The target was an anti-sigma factor antagonist from Ectothiorhodospiraceae.

Target sequence: MQVNEETIDGVLVVSPAGRLDSNTSPEFEAHLFQRMEEHPSLVIRFGDVDYISSAGLRVMLMTAKKVKQNGGRLVLCEIGDPIREVFEISGFLTILEVCDDPRGAVERVNA

Starting minibinder sequence: SRREKIKEEYEKAFKLAKELFEKRGYGDPDFDKDQPSFEDLEEVGLSDDQLEAVVNQIEEEAQ

This is the structural model for those sequences.
């Protein structure tokens, strides 16, 4: 799975591409957890994600737990309709912070 | 207790979420293994209100 990164106003912004499923989620989770050793907060862009399964949702939950332990903030952005419905079916929009775009997400992290 | 009631409701909602994934074509062969358990949600540190909100969103999607 391809994962792009950039830093915006001191915040790590991670952009996975393709599918977040049981085949790709272990590598993505390991990548995030390695990066969180130096970055207590994260923004994740879903704009290039075309599928997410329960495995991907579980990675988001585990990331949220770790970010909270670090005293940081996790904000998700660019969640389109097919991906958004998967979050809603699992009830996760009630517990994950979501913005429309990465600049808004970065502003929330730095607020 | 309130927490125990919410756990029972989440276990029902877990099965409902699985049915919704199947009905809407989001095939998820590892759902039972990978969908967060109630204990996983508790470990995040969610309040009873937040845990109920998760259950309520799943139930709303089923309507």
């Amino acid at each position: 799975m391809q994962v792009n990164e950039e830093t915006i106003d001191g915040v790590l912004v991670v952009s996975p591409a393709g599918r977040l499923d049981s085949n790709t989620s272990p590598e993505f989770e390991a990548h995030l957890f390695q990066r969180m050793e130096e970055h207590p907060s994260l923004v994740i862009r879903f704009g290039d994600v075309d599928y997410i399964s329960s495995a991907g949702l579980r990675v988001m939950l585990m990331t949220a737990k770790k970010v909270k332990q670090n005293g940081g903030r996790l904000v998700l952005c660019e969640i389109g309709d097919p991906i958004r419905e998967v979050f809603e079916i699992s009830g996760f929009l009630t517990i994950l912070e979501v913005c429309d775009d990465p600049r808004g997400a970065v502003e929330r992290v730095n607020a | 207790s309130r927490r125990e009631k919410i756990k029972e409701e989440y276990e029902k909602a877990f099965k409902l979420a699985k049915e919704l994934f199947e009905k809407r074509g989001y095939g998820d062969p590892d759902f039972d293994k990978d969908q967060p358990s109630f204990e996983d949600l508790e470990e995040v540190g969610l309040s009873d209100d937040q845990l109920e909100a998760v259950v309520n969103q799943i139930e709303e999607e089923a309507q």

All structures and binding outcomes described here were predicted by computation, and none was measured.

The first trial changed the binder's Leu20 to Met and Tyr26 to Phe, and the variant was predicted to bind about as tightly as the starting design, which remained the template. In helix 1, Met20 rested against the target's Ile89 as leucine had. In the following loop, Phe26 lost the tyrosine's hydrogen bond to target Glu85 but kept its packing against Glu85, Val86 and Ile89, suggesting that the hydroxyl contributed little.

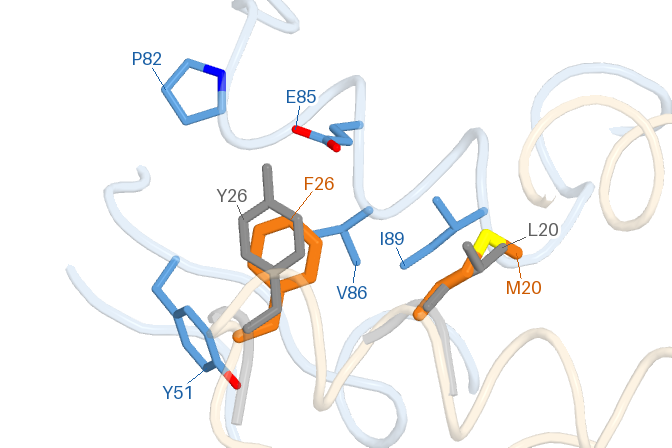
Leu20 to Met and Tyr26 to Phe near target Glu85, Val86 and Ile89, with old side chains gray, new ones orange and target residues blue. Throughout, dashed lines are the polar contacts of just the one model drawn; only those that persist from model to model count as bonds in the text.

Changing Ile58 to Tyr and Glu61 to Lys, both in helix 3, gave a design predicted to bind far more weakly. Ile58 had lain against the target's Ser90, and Glu61 against its Glu88 and Ile89. The variant could not be placed reliably on the target, so there were no new contacts to explain the loss.

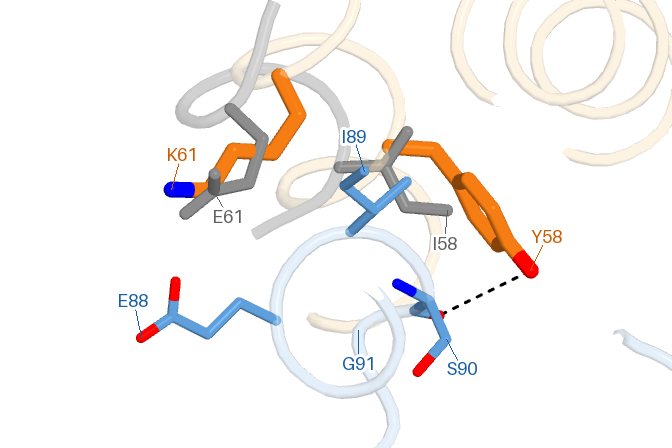
Ile58 to Tyr and Glu61 to Lys beside target Glu88, Ile89 and Ser90.

With Gly27 to Tyr and Val54 to Arg, predicted binding was also much weaker. The loop glycine had hydrogen-bonded through its backbone to target Tyr51, while Val54 in helix 3 had sat against target Gly91 and Ile95. No dependable complex emerged. A long, charged arginine may have suited that nonpolar patch poorly, although replacing the flexible glycine could also have disturbed the loop.

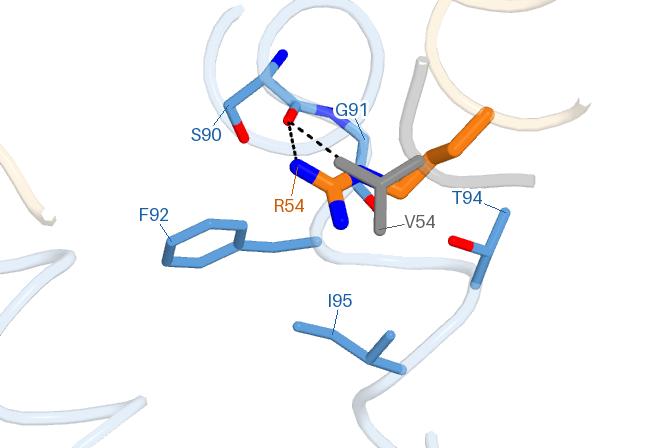
Val54 to Arg among target Gly91, Phe92 and Ile95.

The fourth trial paired Asp28 to Asn with Glu43 to Ala and was predicted to weaken binding greatly. In the binder's loop, Asp28 had hydrogen-bonded to the side chain and backbone of target Ser54, whereas Asn28 lay against target Tyr51. In helix 2, alanine gave up a salt bridge to target Lys65 and only grazed Met62. Either lost carboxylate could have mattered.

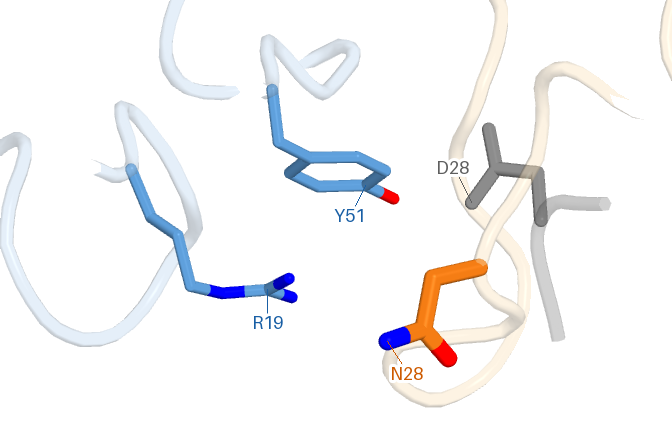
Asp28 to Asn near target Arg19 and Tyr51, with the old binder laid onto the new pose.

Next came Tyr26 to Ile and Phe31 to Glu, and this design was predicted to bind more tightly. Ile26 kept only the contact with target Glu85. Phe31 had scarcely reached target Ser54, but Glu31 settled against Tyr51 and Ser53, despite the like charge of the target's Asp21 nearby. The binder's Asp28 also traded its hydrogen bonds to Ser54 for a salt bridge with target Arg19. The gain may therefore have come from a better fit of the whole loop to this polar surface. Both changes entered the template.

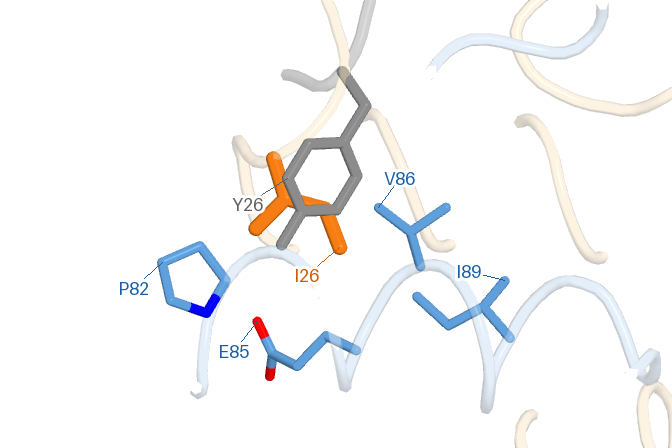
Tyr26 to Ile beside target Glu85, Val86 and Ile89.

On the new template, Ile26 to Leu and Gln50 to Glu left predicted binding about the same. Leu26 reached target Val86 as well as Glu85, while position 50 in helix 3 lost its contact with target Ile95. The binder shifted, gaining packing elsewhere but losing the salt bridge to target Arg19, and these effects may have cancelled. Neither change was kept.

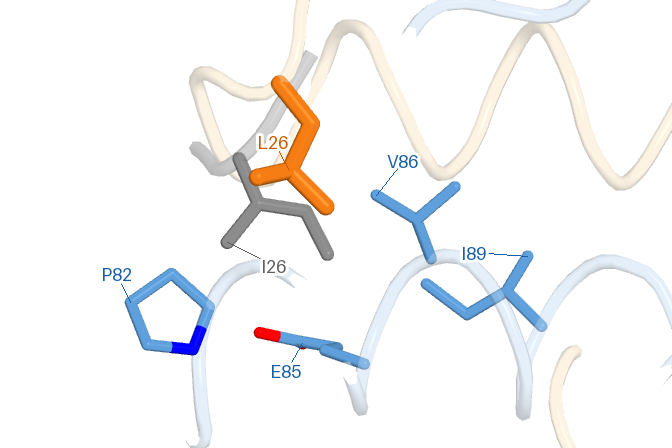
Ile26 to Leu near target Pro82, Glu85 and Val86.

A variant with Arg24 to Glu and Glu31 to His was predicted to bind far more weakly than the template. Arg24 in helix 1 had leaned on target Ile89, and Glu31 on target Tyr51 and Ser53. Neither replacement found a lasting partner. Repulsion between Glu24 and the target's Glu85 was one possible cause, and the lost loop contacts another.

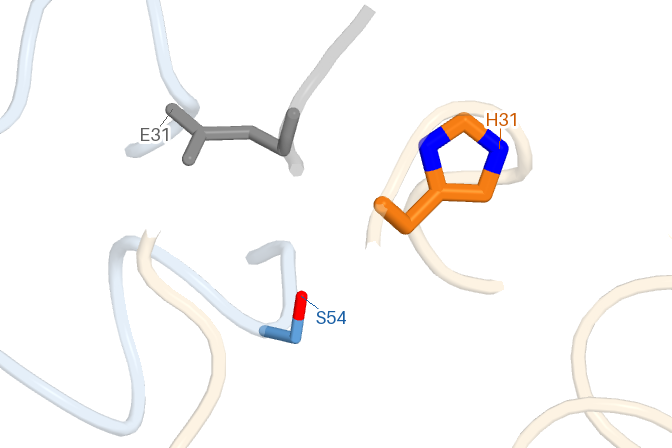
Glu31 to His near target Ser54, with the old binder laid onto the new pose.

The eighth trial combined Leu20 to Met with Ile58 to Glu, and predicted binding weakened sharply. Met20 still met target Ile89, but Glu58 lost the isoleucine's contact with target Ser90, and the binder's loop lost bonds to Arg19, Tyr51 and Ser54 of the target. Because Met20 had been tolerated in the first trial, the charge at position 58 was the likelier cause, though it was not tested alone.

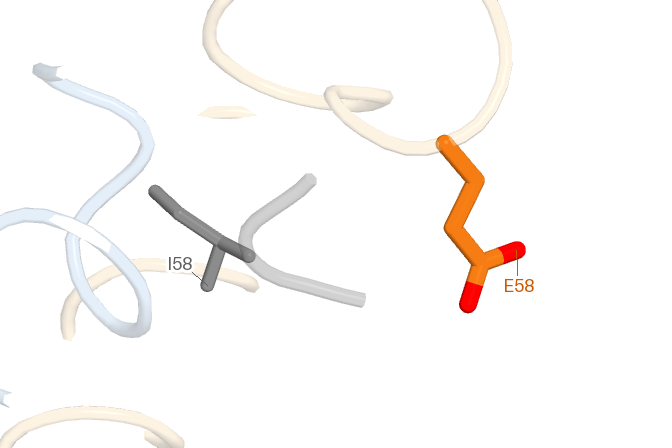
Ile58 to Glu, with no target residue close enough to be drawn.

After Asp34 to Pro and Val54 to Asn, the binder was predicted to bind more weakly. In the loop, proline exchanged a hydrogen bond to target Tyr51 for packing against Ser53 and Val86, and the binder's Lys33 lost a backbone hydrogen bond to target Ser54. Asn54 bonded to the backbone of target Ser90 and Gly91 but surrendered the valine's contacts with Phe92 and Ile95. The new interactions apparently did not repay those lost.

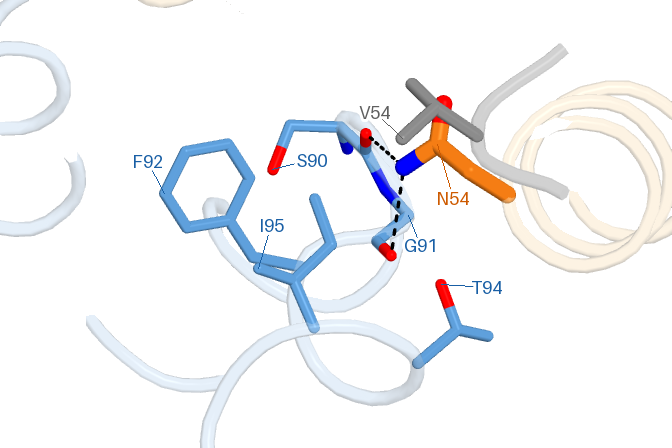
Val54 to Asn beside target Ser90, Gly91, Phe92 and Ile95.

Ile26 to Arg together with Pro36 to Thr was predicted to make binding much weaker. Ile26 had touched target Glu85, and the loop's Pro36 had nestled against target Ser54, Leu57 and Phe92. The variant's placement was too uncertain to interpret, although losing a rigid, nonpolar ring at that site could plausibly have been costly.

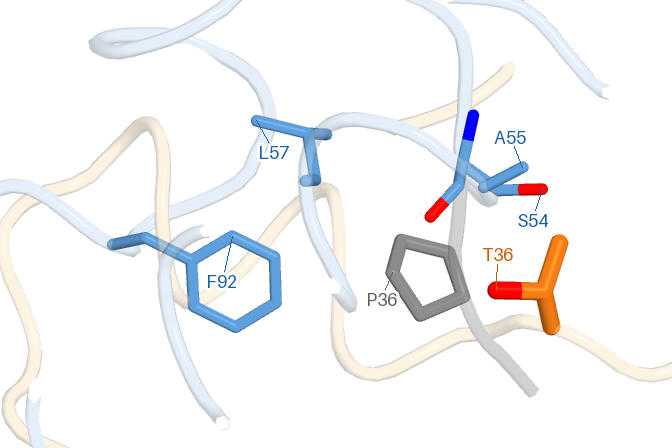
Pro36 to Thr near target Ser54, Leu57 and Phe92, with the variant laid onto the earlier design's pose.

The eleventh trial, Ala53 to Asp and Val54 to Thr in helix 3, yielded a design predicted to bind more weakly. Asp53 hardly reached target Thr94, against which alanine had rested. Thr54 hydrogen-bonded to Thr94 and stayed against target Gly91 and Ile95, but lost Phe92, and the binder shifted. Both asparagine and threonine had now lost that aromatic contact, consistent with a preference for a nonpolar side chain at position 54.

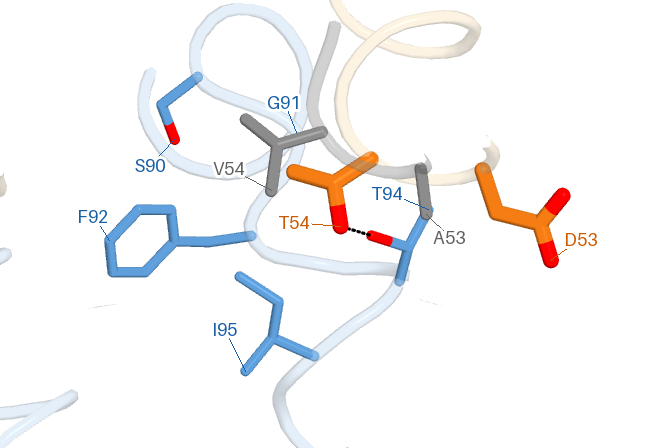
Ala53 to Asp and Val54 to Thr near target Phe92, Thr94 and Ile95.

Changing Ala17 to Leu and Glu61 to Phe weakened predicted binding. In helix 1, Leu17 lay against target Ile89 and Ser90, where alanine had only brushed Ile89. Phe61 also met Ile89 and removed a like charge beside target Glu88. However, the binder moved, its Arg24 left Ile89, and the salt bridge to target Arg19 broke. The added bulk may have displaced more useful interactions.

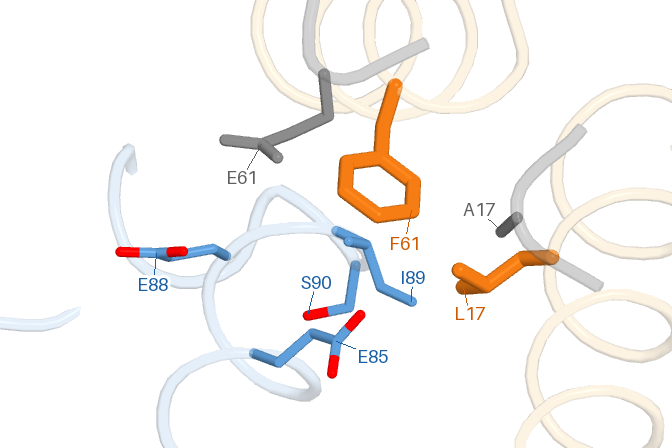
Ala17 to Leu and Glu61 to Phe around target Glu88, Ile89 and Ser90.

With Asp40 to Glu and Gln50 to Glu, the design was predicted to bind more tightly. Position 40 in helix 2 went from a glancing contact with target Arg58 to no persistent contact. Glu50 stayed against target Ile95 and added a salt bridge to Lys65. That bridge was a plausible source of the gain, but Glu50 had not formed it in the sixth trial, so its value seemed to depend on context, and a role for Glu40 could not be excluded. Both changes were carried forward.

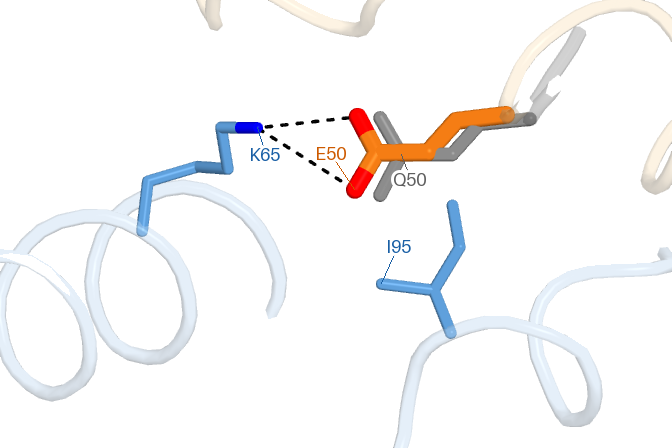
Gln50 to Glu with target Lys65 and Ile95.

The fourteenth trial changed Asp34 to Asn and Glu61 to Lys, and predicted binding tightened. Asn34 kept the hydrogen bond to target Tyr51, added one to the backbone of Ile52, and paired its own backbone with that of Ser54. Lys61 replaced the like-charge pairing with target Glu88 by a salt bridge while staying against Ile89. Either change could have helped, and both joined the template. The result also pointed to Tyr58 as the likelier problem in the second trial, which had included Lys61.

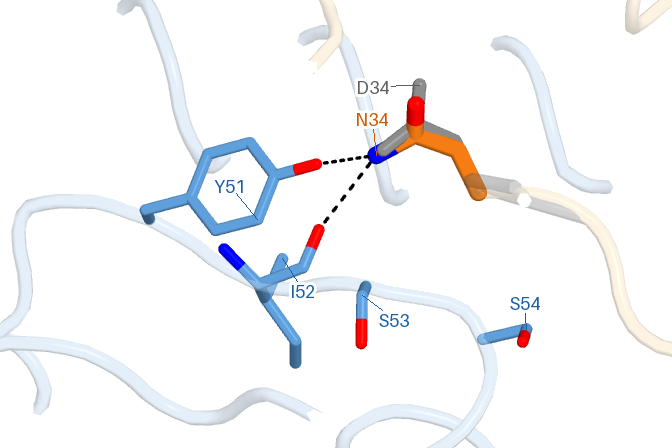
Asp34 to Asn beside target Tyr51, Ile52 and Ser54.

Val54 to Leu and Gln57 to His produced a binder predicted to bind more weakly. Leu54 touched the same target residues as valine. In the same helix, Gln57 had hydrogen-bonded to the backbone of target Phe92 and Leu93, whereas histidine bonded to that of Glu88. The glutamine amide may have fitted this stretch better, or the larger leucine may have nudged the helix, since the binder's Ala53 lost contact with target Thr94.

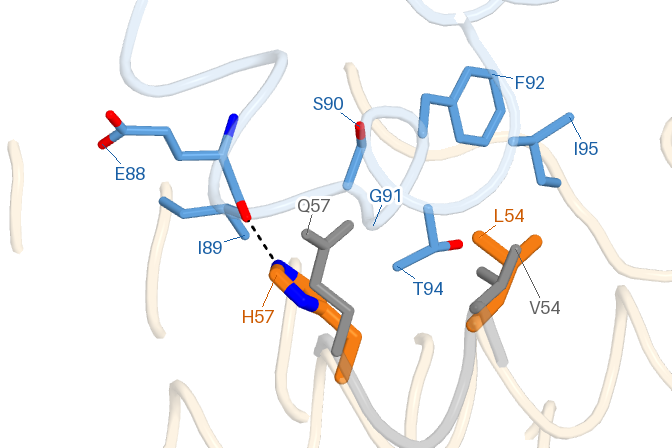
Val54 to Leu and Gln57 to His near target Glu88, Gly91, Phe92 and Thr94.

When the loop received Glu31 to Lys and Asn34 to Tyr, predicted binding weakened. In this template Glu31 had hydrogen-bonded to target Ser22 and Ser53, and lysine found no stable partner, even with the target's Asp21 in the vicinity. Tyr34 lay against target Tyr51 and Val86 without the asparagine's hydrogen bonds, and the salt bridge to target Arg19 disappeared. Hydrogen-bond geometry seemed to matter more here than simple charge matching.

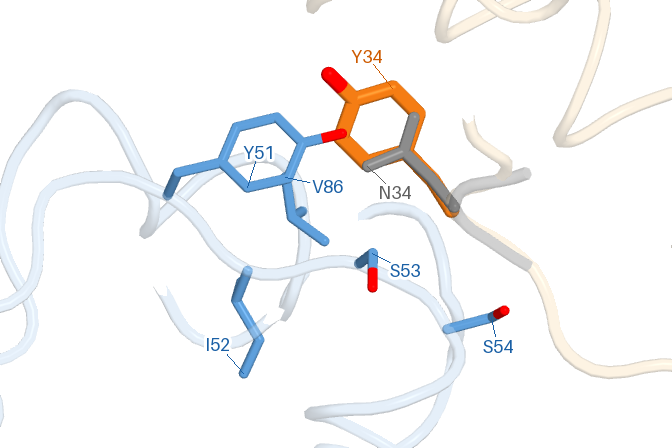
Asn34 to Tyr near target Tyr51, Ser54 and Val86.

The seventeenth trial, Asp28 to Met and Ile58 to Gln, gave a variant predicted to bind far more weakly. Methionine lost the salt bridge to target Arg19 and the backbone hydrogen bond to Tyr51, which it now only skimmed. Gln58 still touched target Ser90, but the binder's Gln35 lost its hold on that residue, and its Asn34 lost the backbone pairing with target Ser54. Either change could have loosened the loop.

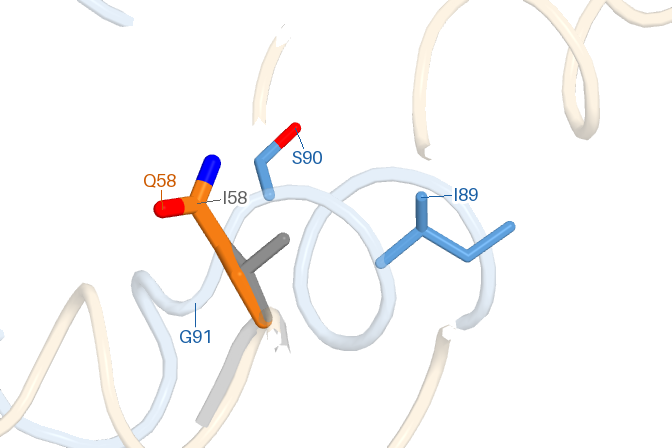
Ile58 to Gln beside target Ile89, Ser90 and Gly91.

The best design was the template from the fourteenth trial, predicted to bind far more tightly than the start, with a confidently modelled interface. It carried Tyr26 to Ile, Phe31 to Glu, Asp34 to Asn, Asp40 to Glu, Gln50 to Glu and Glu61 to Lys.

Final sequence: SRREKIKEEYEKAFKLAKELFEKRGIGDPDEDKNQPSFEELEEVGLSDDELEAVVNQIEEKAQ

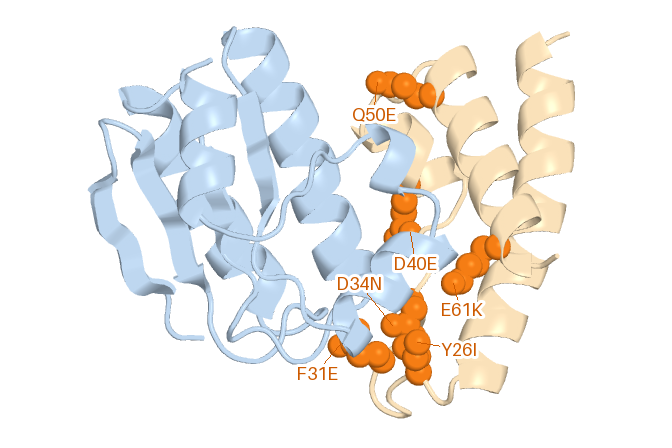
The final complex, with the target pale blue, the binder pale orange and the side chains that differ from the start shown as orange spheres.

Because the changes came in pairs, preferences at single positions remained inferences. The predictions favored a polar binder loop, with Asp28 facing target Arg19, Glu31 bonding to target Ser22 and Ser53, and Asn34 bonding to target Tyr51, Ile52 and Ser54. Beside it they favored compact nonpolar side chains: Pro36 against target Leu57 and Phe92, Val54 against target Gly91, Phe92 and Ile95, and Ile58 against target Ser90. The binder's Leu20, Phe21 and Ile26 covered the target's Val86 and Ile89 patch, and its Gln57 offered an amide to the target backbone. Complementary charges completed the interface, with the binder's Arg24, Glu50 and Lys61 meeting the target's Glu85, Lys65 and Glu88, respectively. The predictions disfavored designs that removed the carboxylates at binder positions 28 and 31, replaced Pro36 or Gln57, put polar or larger residues at 54 or 58, or added bulk at the expense of the loop's polar contacts.